Engineer: The target is a YhcH/YjgK/YiaL family protein from Eubacteriales. The binder is a nanobody, a single antibody domain that reaches its target mainly through three loops, CDR1 to CDR3. Both chains are numbered sequentially.
Target sequence: MLTTSLNLAPKYDYLAEKFQKAYAFLRRDDLAQLETGSHPIDGEDVVANVQRYTTMPKEQARFESHDRFFDIQFMVEGEELFGYVPRDLVSSEPYDAQNDMTFHAEPENPLAASYILLKKGDLAIVPPEDAHKPRCAAGEPKPVVKIVVKVRV
Starting binder: QVQLQESGGGLVQAGGSLRLSCAASGTDFDYSSFGWYRQAPGKERELVAGINYNFDTEYADSVKGRFTISRDNAKNTVYLQMNSLKPEDTAVYYCAVRSRGPFGSSGGKVYWGQGTQVTVSS

Predicted starting complex, target first:
Amino acid sequence: MLTTSLNLAPKYDYLAEKFQKAYAFLRRDDLAQLETGSHPIDGEDVVANVQRYTTMPKEQARFESHDRFFDIQFMVEGEELFGYVPRDLVSSEPYDAQNDMTFHAEPENPLAASYILLKKGDLAIVPPEDAHKPRCAAGEPKPVVKIVVKVRV
Amino acid sequence: QVQLQESGGGLVQAGGSLRLSCAASGTDFDYSSFGWYRQAPGKERELVAGINYNFDTEYADSVKGRFTISRDNAKNTVYLQMNSLKPEDTAVYYCAVRSRGPFGSSGGKVYWGQGTQVTVSS
Repeated sequence: MLTTSLNLAPKYDYLAEKFQKAYAFLRRDDLAQLETGSHPIDGEDVVANVQRYTTMPKEQARFESHDRFFDIQFMVEGEELFGYVPRDLVSSEPYDAQNDMTFHAEPENPLAASYILLKKGDLAIVPPEDAHKPRCAAGEPKPVVKIVVKVRV
Repeated sequence: QVQLQESGGGLVQAGGSLRLSCAASGTDFDYSSFGWYRQAPGKERELVAGINYNFDTEYADSVKGRFTISRDNAKNTVYLQMNSLKPEDTAVYYCAVRSRGPFGSSGGKVYWGQGTQVTVSS
């Protein structure tokens, strides 16, 4: 989830073109028919990952972060609870450079994490500085179709 | 017990297509990363394609644009769609999984399937 101070906001200005390419892709009328997996938008710099999974109880889902990409997490079908916490507030497992992946512990203070319901048409933008927790059921576990557009920092 | 069962191999003419499947059990599929590897006679086993639990993919240079890895978490199955096959693609293809354990565990152990033969005739 993108939140920032005014002093840090210009850090993201250089991404405007890449984000426009991501948003153009997400306006397509055929998103629900796309095959699961990677769909390049601009080489390796902007890549859509089409995901299909069943949500799980939020206690079973994990916080994660990415060092080299922003996530634009867009709900095509279904819904999930989407957790957020600044990554410097949680302990980290070792970085997996091959997959650009770090898992994080739950925060000691439960109020440090925020959860938002993402429904069809909603999105979250997650910078490398934030840990996010997708896949959480908003009730019973249910299927979702989600597109995560990876935008290189 | 982690088990990986490959299927979909066989004999195909050059230029043809095959779709490999890997059914996984005994692992936390939703948080596991998978790979397809291949081993031709007299060569070392090499990564062909990988997909992590966030659906990020990677490919060997020799298969980029021809092969597509995907996963269906609802069916606990990973796929390799192989198009425009060449005789050089002839090998035994293996599915592999790496699970990430609970927070604080060491890196995940890699488990292998038994392999499925792919033979591409000229």
How does this starting design sit?

Analyst: CDR2 does much of the work. Binder Asn54 makes a backbone H-bond to target Gln51, Phe55 packs on target Thr36 and Gln51, and Tyr53 packs on target Met101 and Phe103. In CDR1, Tyr31 packs around target Arg62 and Phe103, and its side chain H-bonds to the Arg62 backbone. In CDR3, Arg100 packs on target Phe103, while the binder's own Phe103 packs on target Ala105. These structures are computed models, and whether a mutation helps, hurts or leaves binding alone is likewise a computed judgement, not a measurement. A variant predicted to beat the template replaces it; otherwise the template stays.

Engineer: Start with Y31G/F103M, in CDR1 and CDR3. How does it compare with the template?

Analyst: It probably underperforms the template, so the template stays. Tyr31 gives up its packing on target Met56, Ala61, Arg62 and Phe103, plus the H-bond to the Arg62 backbone. Glycine has no side chain to replace any of that, which is a likely reason for the drop. The model doesn't place either new residue reliably, so Met103's share is unclear.

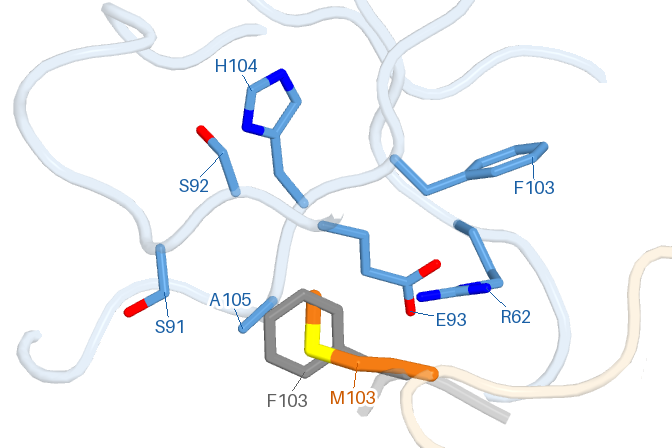
Close-up of F103M, old side chain gray, new one orange and target residues blue, including Arg62, Glu93, Phe103 and Ala105. These views use one predicted model apiece and draw its polar contacts as dashes; a bond that most other predictions lack is treated as absent in the text.

Engineer: I need a binder at least as good as the template. Does F103G/S105I, both in CDR3, clear that bar?

Analyst: Yes, and it is predicted to surpass it; both mutations go into the template. Gly103 drops the packing on target Ala105 and only grazes Pro94. Ile105 gains a backbone H-bond to target Asp96, where Ser105 had no steady contact. In CDR2, Thr57 now packs on target Gly37. Perhaps losing the bulky Phe103 side chain lets the loop settle closer, but the two mutations can't be separated.

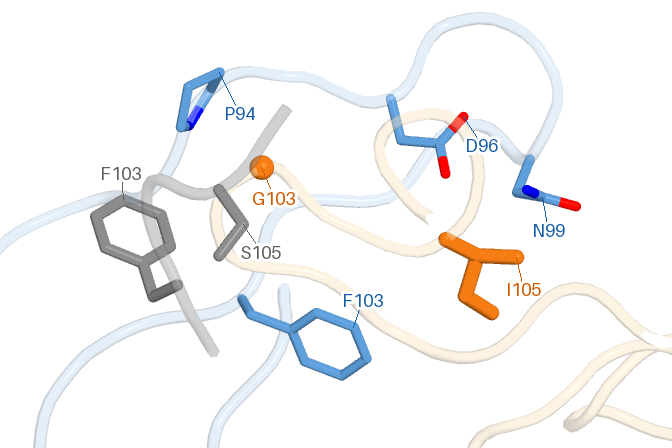
Close-up of F103G and S105I, with the old binder laid onto the new pose, near target Pro94, Asp96, Asn99 and Phe103.

Engineer: What does F55K/I105M do to the binder's affinity?

Analyst: It is expected to lower it greatly, and the template is kept. Phe55 was packing on target Thr36 and Gln51, and Ile105 was making its backbone H-bond to Asp96. Neither replacement has a trustworthy position in the model. A charged lysine is probably a poor stand-in for an aromatic ring at 55, though Met105 may share the blame.

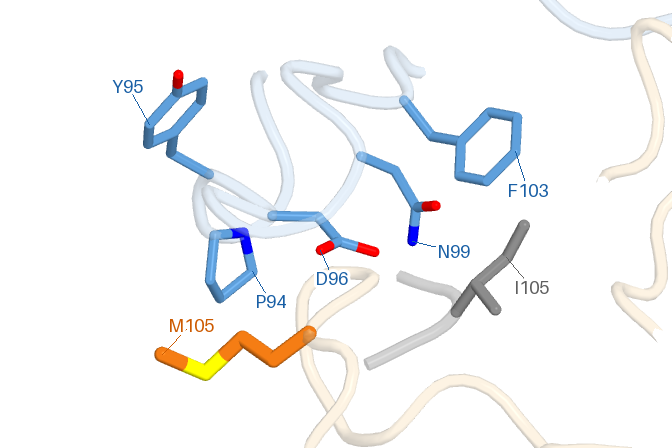
Close-up of I105M, the variant laid onto the earlier design's pose, near target Pro94, Asp96, Asn99 and Phe103.

Engineer: Next is N54D/F55Y, two neighbours in CDR2. How does it compare?

Analyst: It probably outperforms the template by a wide margin, and becomes the new one. Asp54 keeps the backbone H-bond to target Gln51, adds one to Asn49 and forms a salt bridge with Lys150, despite sitting near the like-charged Glu64. Tyr55 keeps Phe55's packing and adds a side-chain H-bond to the Arg52 backbone. Elsewhere, binder Asp30 gains a salt bridge with target Arg135 and Tyr53 an H-bond to Asp96, while Ile105 loses its backbone H-bond to Asp96. The added charge pairing and polar contact plausibly explain the gain, but not which mutation matters more.

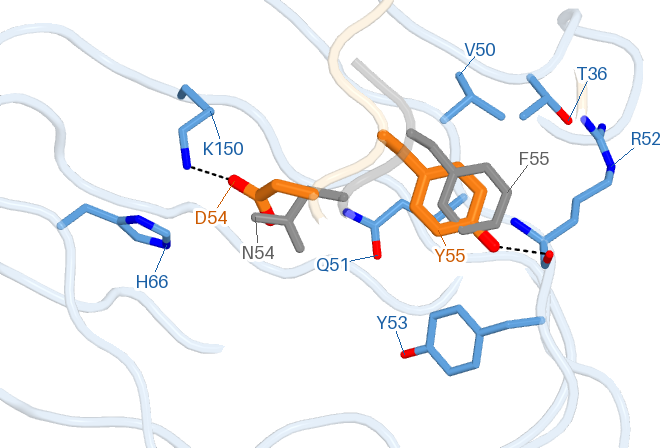
Close-up of F55Y and N54D, with target Thr36, Gln51, Arg52 and Lys150 among the residues drawn.

Engineer: Does S33G/Y53N at least match this template?

Analyst: No, it is predicted to fall far short, so the template is unchanged. Tyr53 had H-bonds to target Asp96 and Asn99, packing on Asn99, Met101 and Phe103, and a backbone H-bond to Arg135. Asparagine is polar but has no ring to cover Met101 and Phe103, which likely costs a good deal. Ser33 only brushed Asn99. Neither new residue is modelled with confidence.

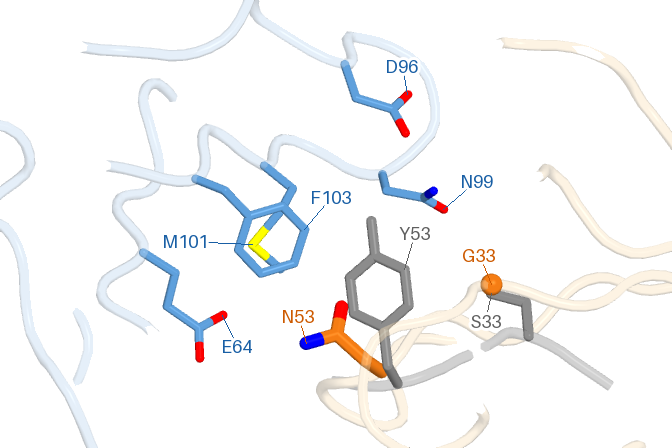
Close-up of Y53N and S33G, with target Asp96, Asn99, Met101 and Phe103 among the residues drawn.

Engineer: What does Y31N/I105M do to affinity?

Analyst: It probably lowers it severely; the template holds. Tyr31 was packing on target Arg62 and Phe103 and H-bonding to the Arg62 backbone. Asparagine is polar too, but lacks the aromatic surface, a likely weakness here. Ile105 was only skimming Asp96, so its contacts say little about Met105. The variant's pose is too uncertain to show what replaces them.

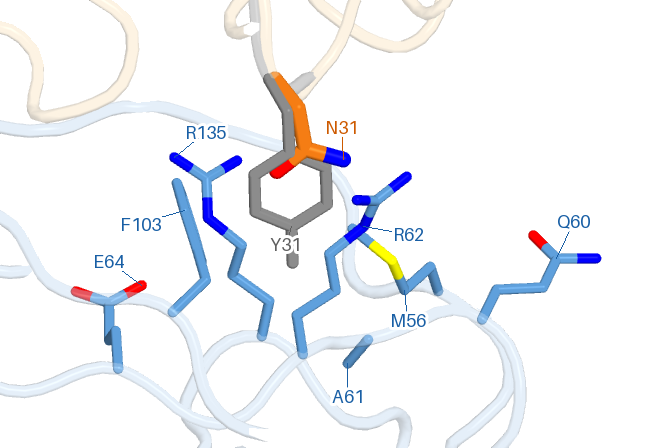
Close-up of Y31N, the variant laid onto the earlier design's pose, with target Met56, Arg62 and Phe103 among the residues drawn.

Engineer: How does Y53H/Y55L, with both mutations in CDR2, compare with the template?

Analyst: It probably underperforms by a wide margin, and isn't adopted. It replaces two tyrosines at once: Tyr53, against target Asn99, Met101 and Phe103, and Tyr55, which packs on Thr36, Gln51 and Tyr53 of the target and H-bonds to the Arg52 backbone. Leucine can't form that side-chain H-bond, and histidine is a smaller ring than tyrosine. Both losses may count, but the new side chains aren't reliably placed.

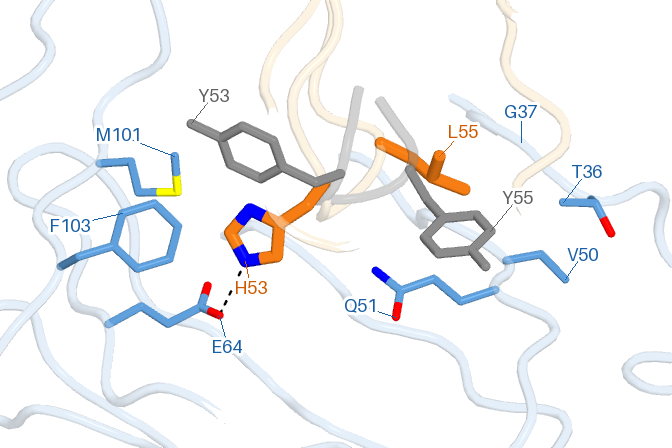
Close-up of Y55L and Y53H, with target Thr36, Gln51, Met101 and Phe103 among the residues drawn.

Engineer: S33N/S106G looks gentler. Does it clear the bar?

Analyst: No, by prediction it falls well short, and the template remains. The direct changes are small: Asn33 grazes target Asn99 just as Ser33 did, and Gly106 loses a marginal touch on Asp96. The visible losses are in CDR2, where Tyr53 drops its H-bond to Asp96, Tyr55 its packing on target Tyr53, and Thr57 its packing on Gly37. The contacts don't show why such modest substitutions would cause this.

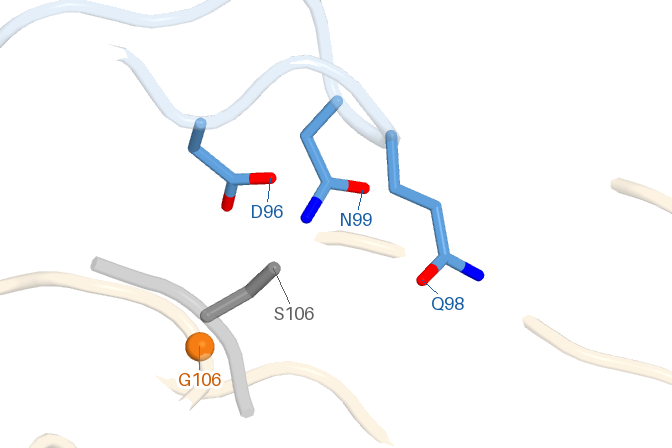
Close-up of S106G, near target Asp96, Gln98 and Asn99.

Engineer: What about Y55W/D56G? Does it raise or lower affinity?

Analyst: A large drop is expected, so the template stands. Trp55 still packs on target Thr36, Gln51 and Tyr53 but loses the H-bond to the Arg52 backbone. Position 56 only skims Ser38 and Asn49 either way. Asp30 also swaps its salt bridge with Arg135 for a backbone H-bond, and Tyr53 loses its H-bond to Asp96. Aromatic bulk alone seems not to be enough at 55, though D56G may contribute.

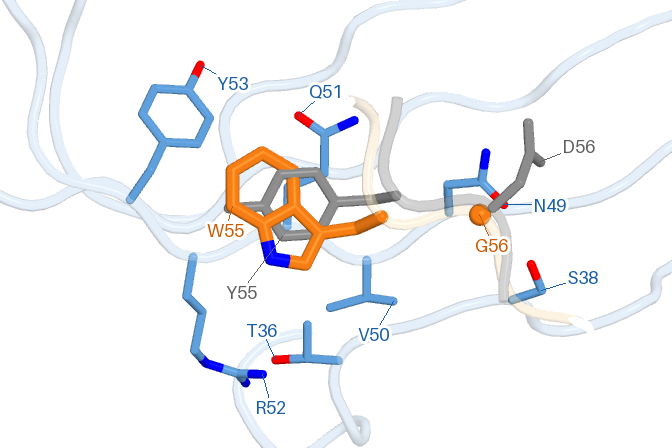
Close-up of Y55W and D56G, with target Thr36, Ser38, Gln51 and Arg52 among the residues drawn.

Engineer: Now Y55L/G103V. How does it compare?

Analyst: It is predicted to do far worse than the template, which is retained. Leucine again replaces Tyr55, removing the ring and the hydroxyl that H-bonds to the Arg52 backbone. That is a plausible cause. Gly103 had only slight contact with target Glu93 and Pro94, and the bulkier valine could also disturb the loop, but neither new residue is placed dependably.

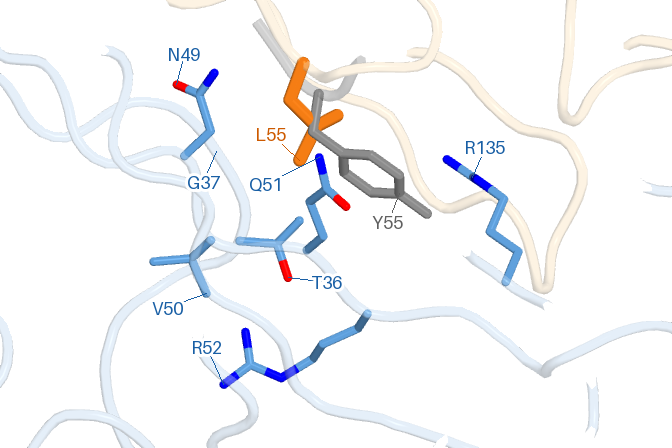
Close-up of Y55L, with target Thr36, Gln51 and Arg52 among the residues drawn.

Engineer: Does Y31R/I105W match the template or better?

Analyst: No, it probably falls far below, and the template is kept. Tyr31 sits against target Arg62, so arginine there would bring positive charge towards positive charge while giving up the aromatic ring. That is a reasonable inference, not something the uncertain model shows. Trp105 is much larger than Ile105, and its effect can't be isolated.

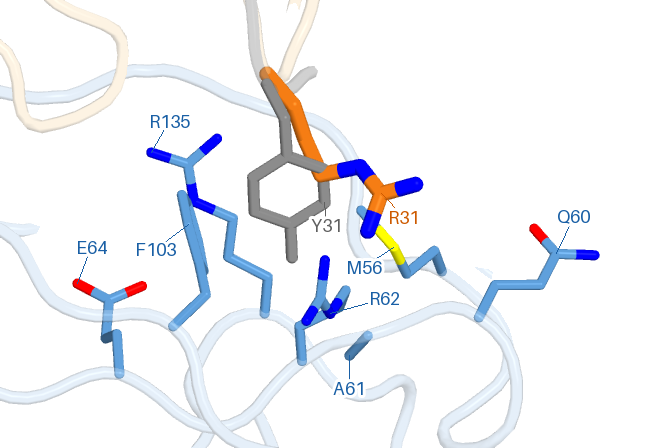
Close-up of Y31R, with target Arg62, Glu64, Phe103 and Arg135 among the residues drawn.

Engineer: Y55W returns, this time with R100P. What happens to affinity?

Analyst: It is predicted to fall sharply, leaving the template in place. Trp55 again keeps its packing and loses the H-bond to the Arg52 backbone. Arg100 had a salt bridge with target Glu93 and packed on Arg62 and Phe103; Pro100 merely grazes Arg62. Proline carries no charge to pair with Glu93, so both sites may contribute. A new salt bridge from Asp54 to Arg135 evidently doesn't compensate.

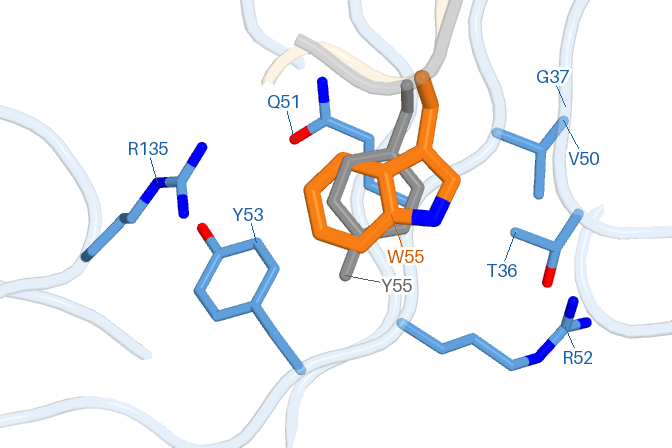
Close-up of Y55W, with target Thr36, Gln51, Arg52 and Tyr53 among the residues drawn.

Engineer: How does Y53T/G103A compare with the template?

Analyst: It probably underperforms it, so nothing is carried forward. Thr53 keeps the backbone H-bond to target Arg135, but the side-chain H-bonds to Asp96 and Asn99 and the packing on Asn99, Met101 and Phe103 are gone. Threonine is likely too small to fill tyrosine's place. Ala103 loses only a faint contact with Glu93 and Pro94.

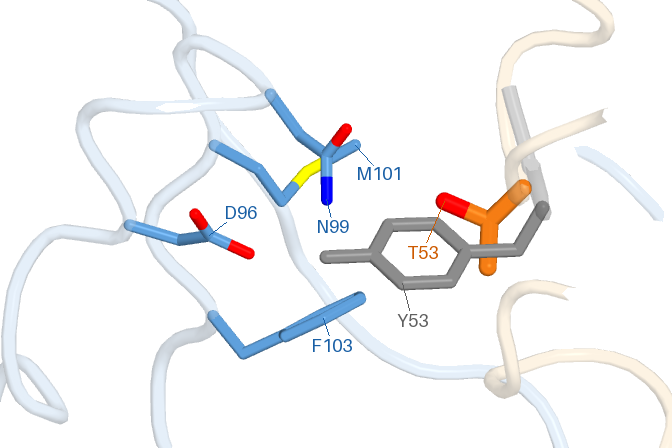
Close-up of Y53T, near target Asp96, Asn99, Met101 and Phe103.

Engineer: Does Y53V/D54F clear the bar?

Analyst: No, the prediction puts it far below, and the template persists. Val53 lacks both the ring and the hydroxyl of Tyr53. Phe54 carries no charge, so it can't keep Asp54's salt bridge with target Lys150. Either loss could hurt, and the unreliable pose doesn't separate them.

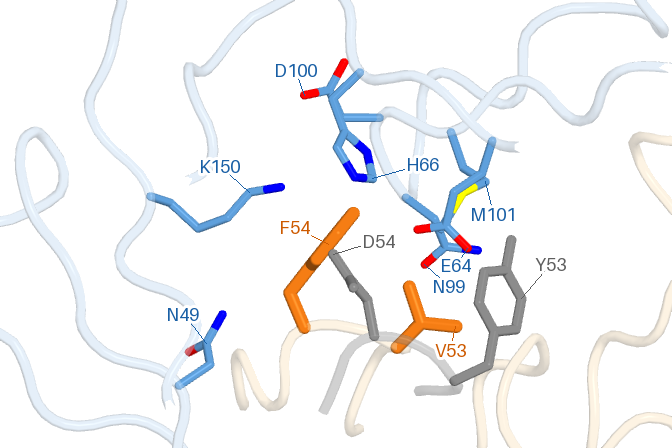
Close-up of D54F and Y53V, with target Glu64, Asn99, Met101 and Lys150 among the residues drawn.

Engineer: P102R/G108P changes two CDR3 positions with no steady contact. What does it do to affinity?

Analyst: It is expected to raise it, and both mutations join the template. Arg102's side chain H-bonds to the backbone of target Gln60 and packs on Arg62, despite the like charges. Pro108 just grazes Asp96. Nearby, Arg98 gains a salt bridge with Asp96 and an H-bond to Gln98, and Tyr31 now also packs on Arg135. Arg102's long, polar side chain probably helps by reaching a surface proline didn't, though G108P isn't ruled out as a contributor.

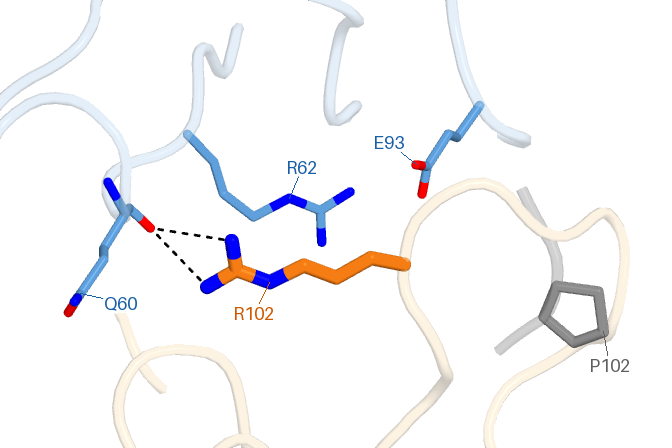
Close-up of P102R, with the old binder laid onto the new pose, near target Gln60, Arg62 and Glu93.

Engineer: And Y31F/R100D, against that template?

Analyst: It probably underperforms by a wide margin, so the template stays. Phe31 keeps a ring but has no hydroxyl to H-bond to the Arg62 backbone. Asp100 reverses the charge of Arg100, whose side chain H-bonds to the backbone of target Pro94. Either could be responsible, as neither replacement is confidently modelled.

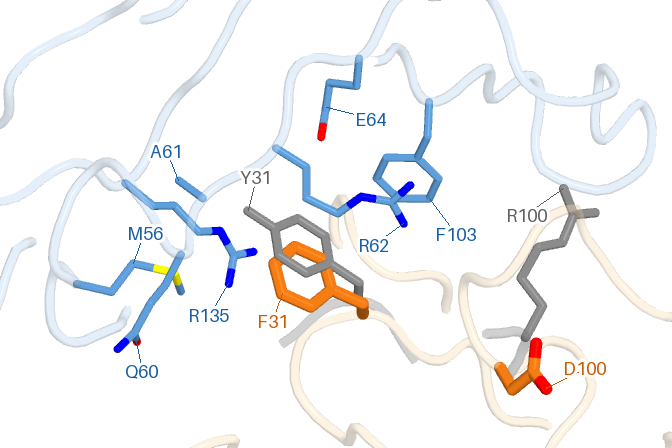
Close-up of Y31F and R100D, with target Arg62, Glu64, Phe103 and Arg135 among the residues drawn.

Engineer: So which design finishes best?

Analyst: The template containing N54D, F55Y, P102R, F103G, S105I and G108P. It is predicted to be far better than the starting design, with a confidently modelled interface.
Final binder: QVQLQESGGGLVQAGGSLRLSCAASGTDFDYSSFGWYRQAPGKERELVAGINYDYDTEYADSVKGRFTISRDNAKNTVYLQMNSLKPEDTAVYYCAVRSRGRGGISGPKVYWGQGTQVTVSS

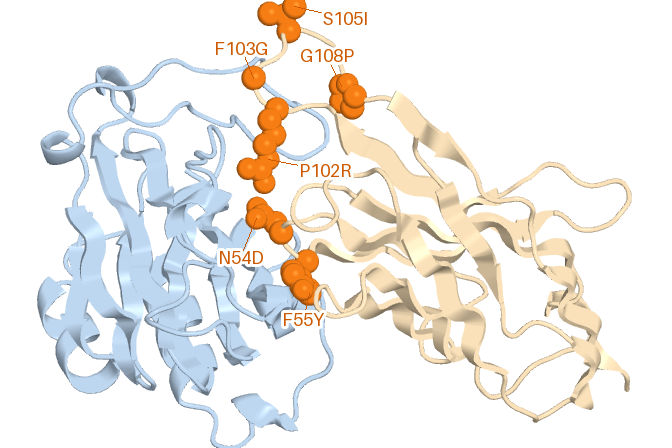
The whole final complex, target pale blue and binder pale orange, with the side chains that differ from the start as orange spheres.

Engineer: What does this target want from a binder?

Analyst: The predictions favor tyrosine at three positions. Tyr31 offers a ring to target Arg62 and Phe103 and a hydroxyl to the Arg62 backbone; glycine, asparagine, arginine and phenylalanine all appear in losing variants. Tyr53 covers Met101 and Phe103 and H-bonds to Asp96; asparagine, histidine, threonine and valine fare no better. Tyr55 packs on Thr36 and Gln51 and H-bonds to the Arg52 backbone, which leucine and tryptophan don't reproduce.

Charge matters around them. An acid at 54 suits Lys150, Asp30 pairs with Arg135, and Arg98 pairs with Asp96. In CDR3, Arg102 reaches Gln60 and Arg62, and Arg100 seems worth keeping, since proline and aspartate there both sit in losing variants. Position 103 seems to favor glycine over larger side chains. Ile105 is also best left alone, although its light contacts don't explain why.

Avoid trimming the tyrosines, adding positive charge at 31, or disturbing Ser33. Every variant pairs two mutations, so these are leanings from predictions, not isolated effects.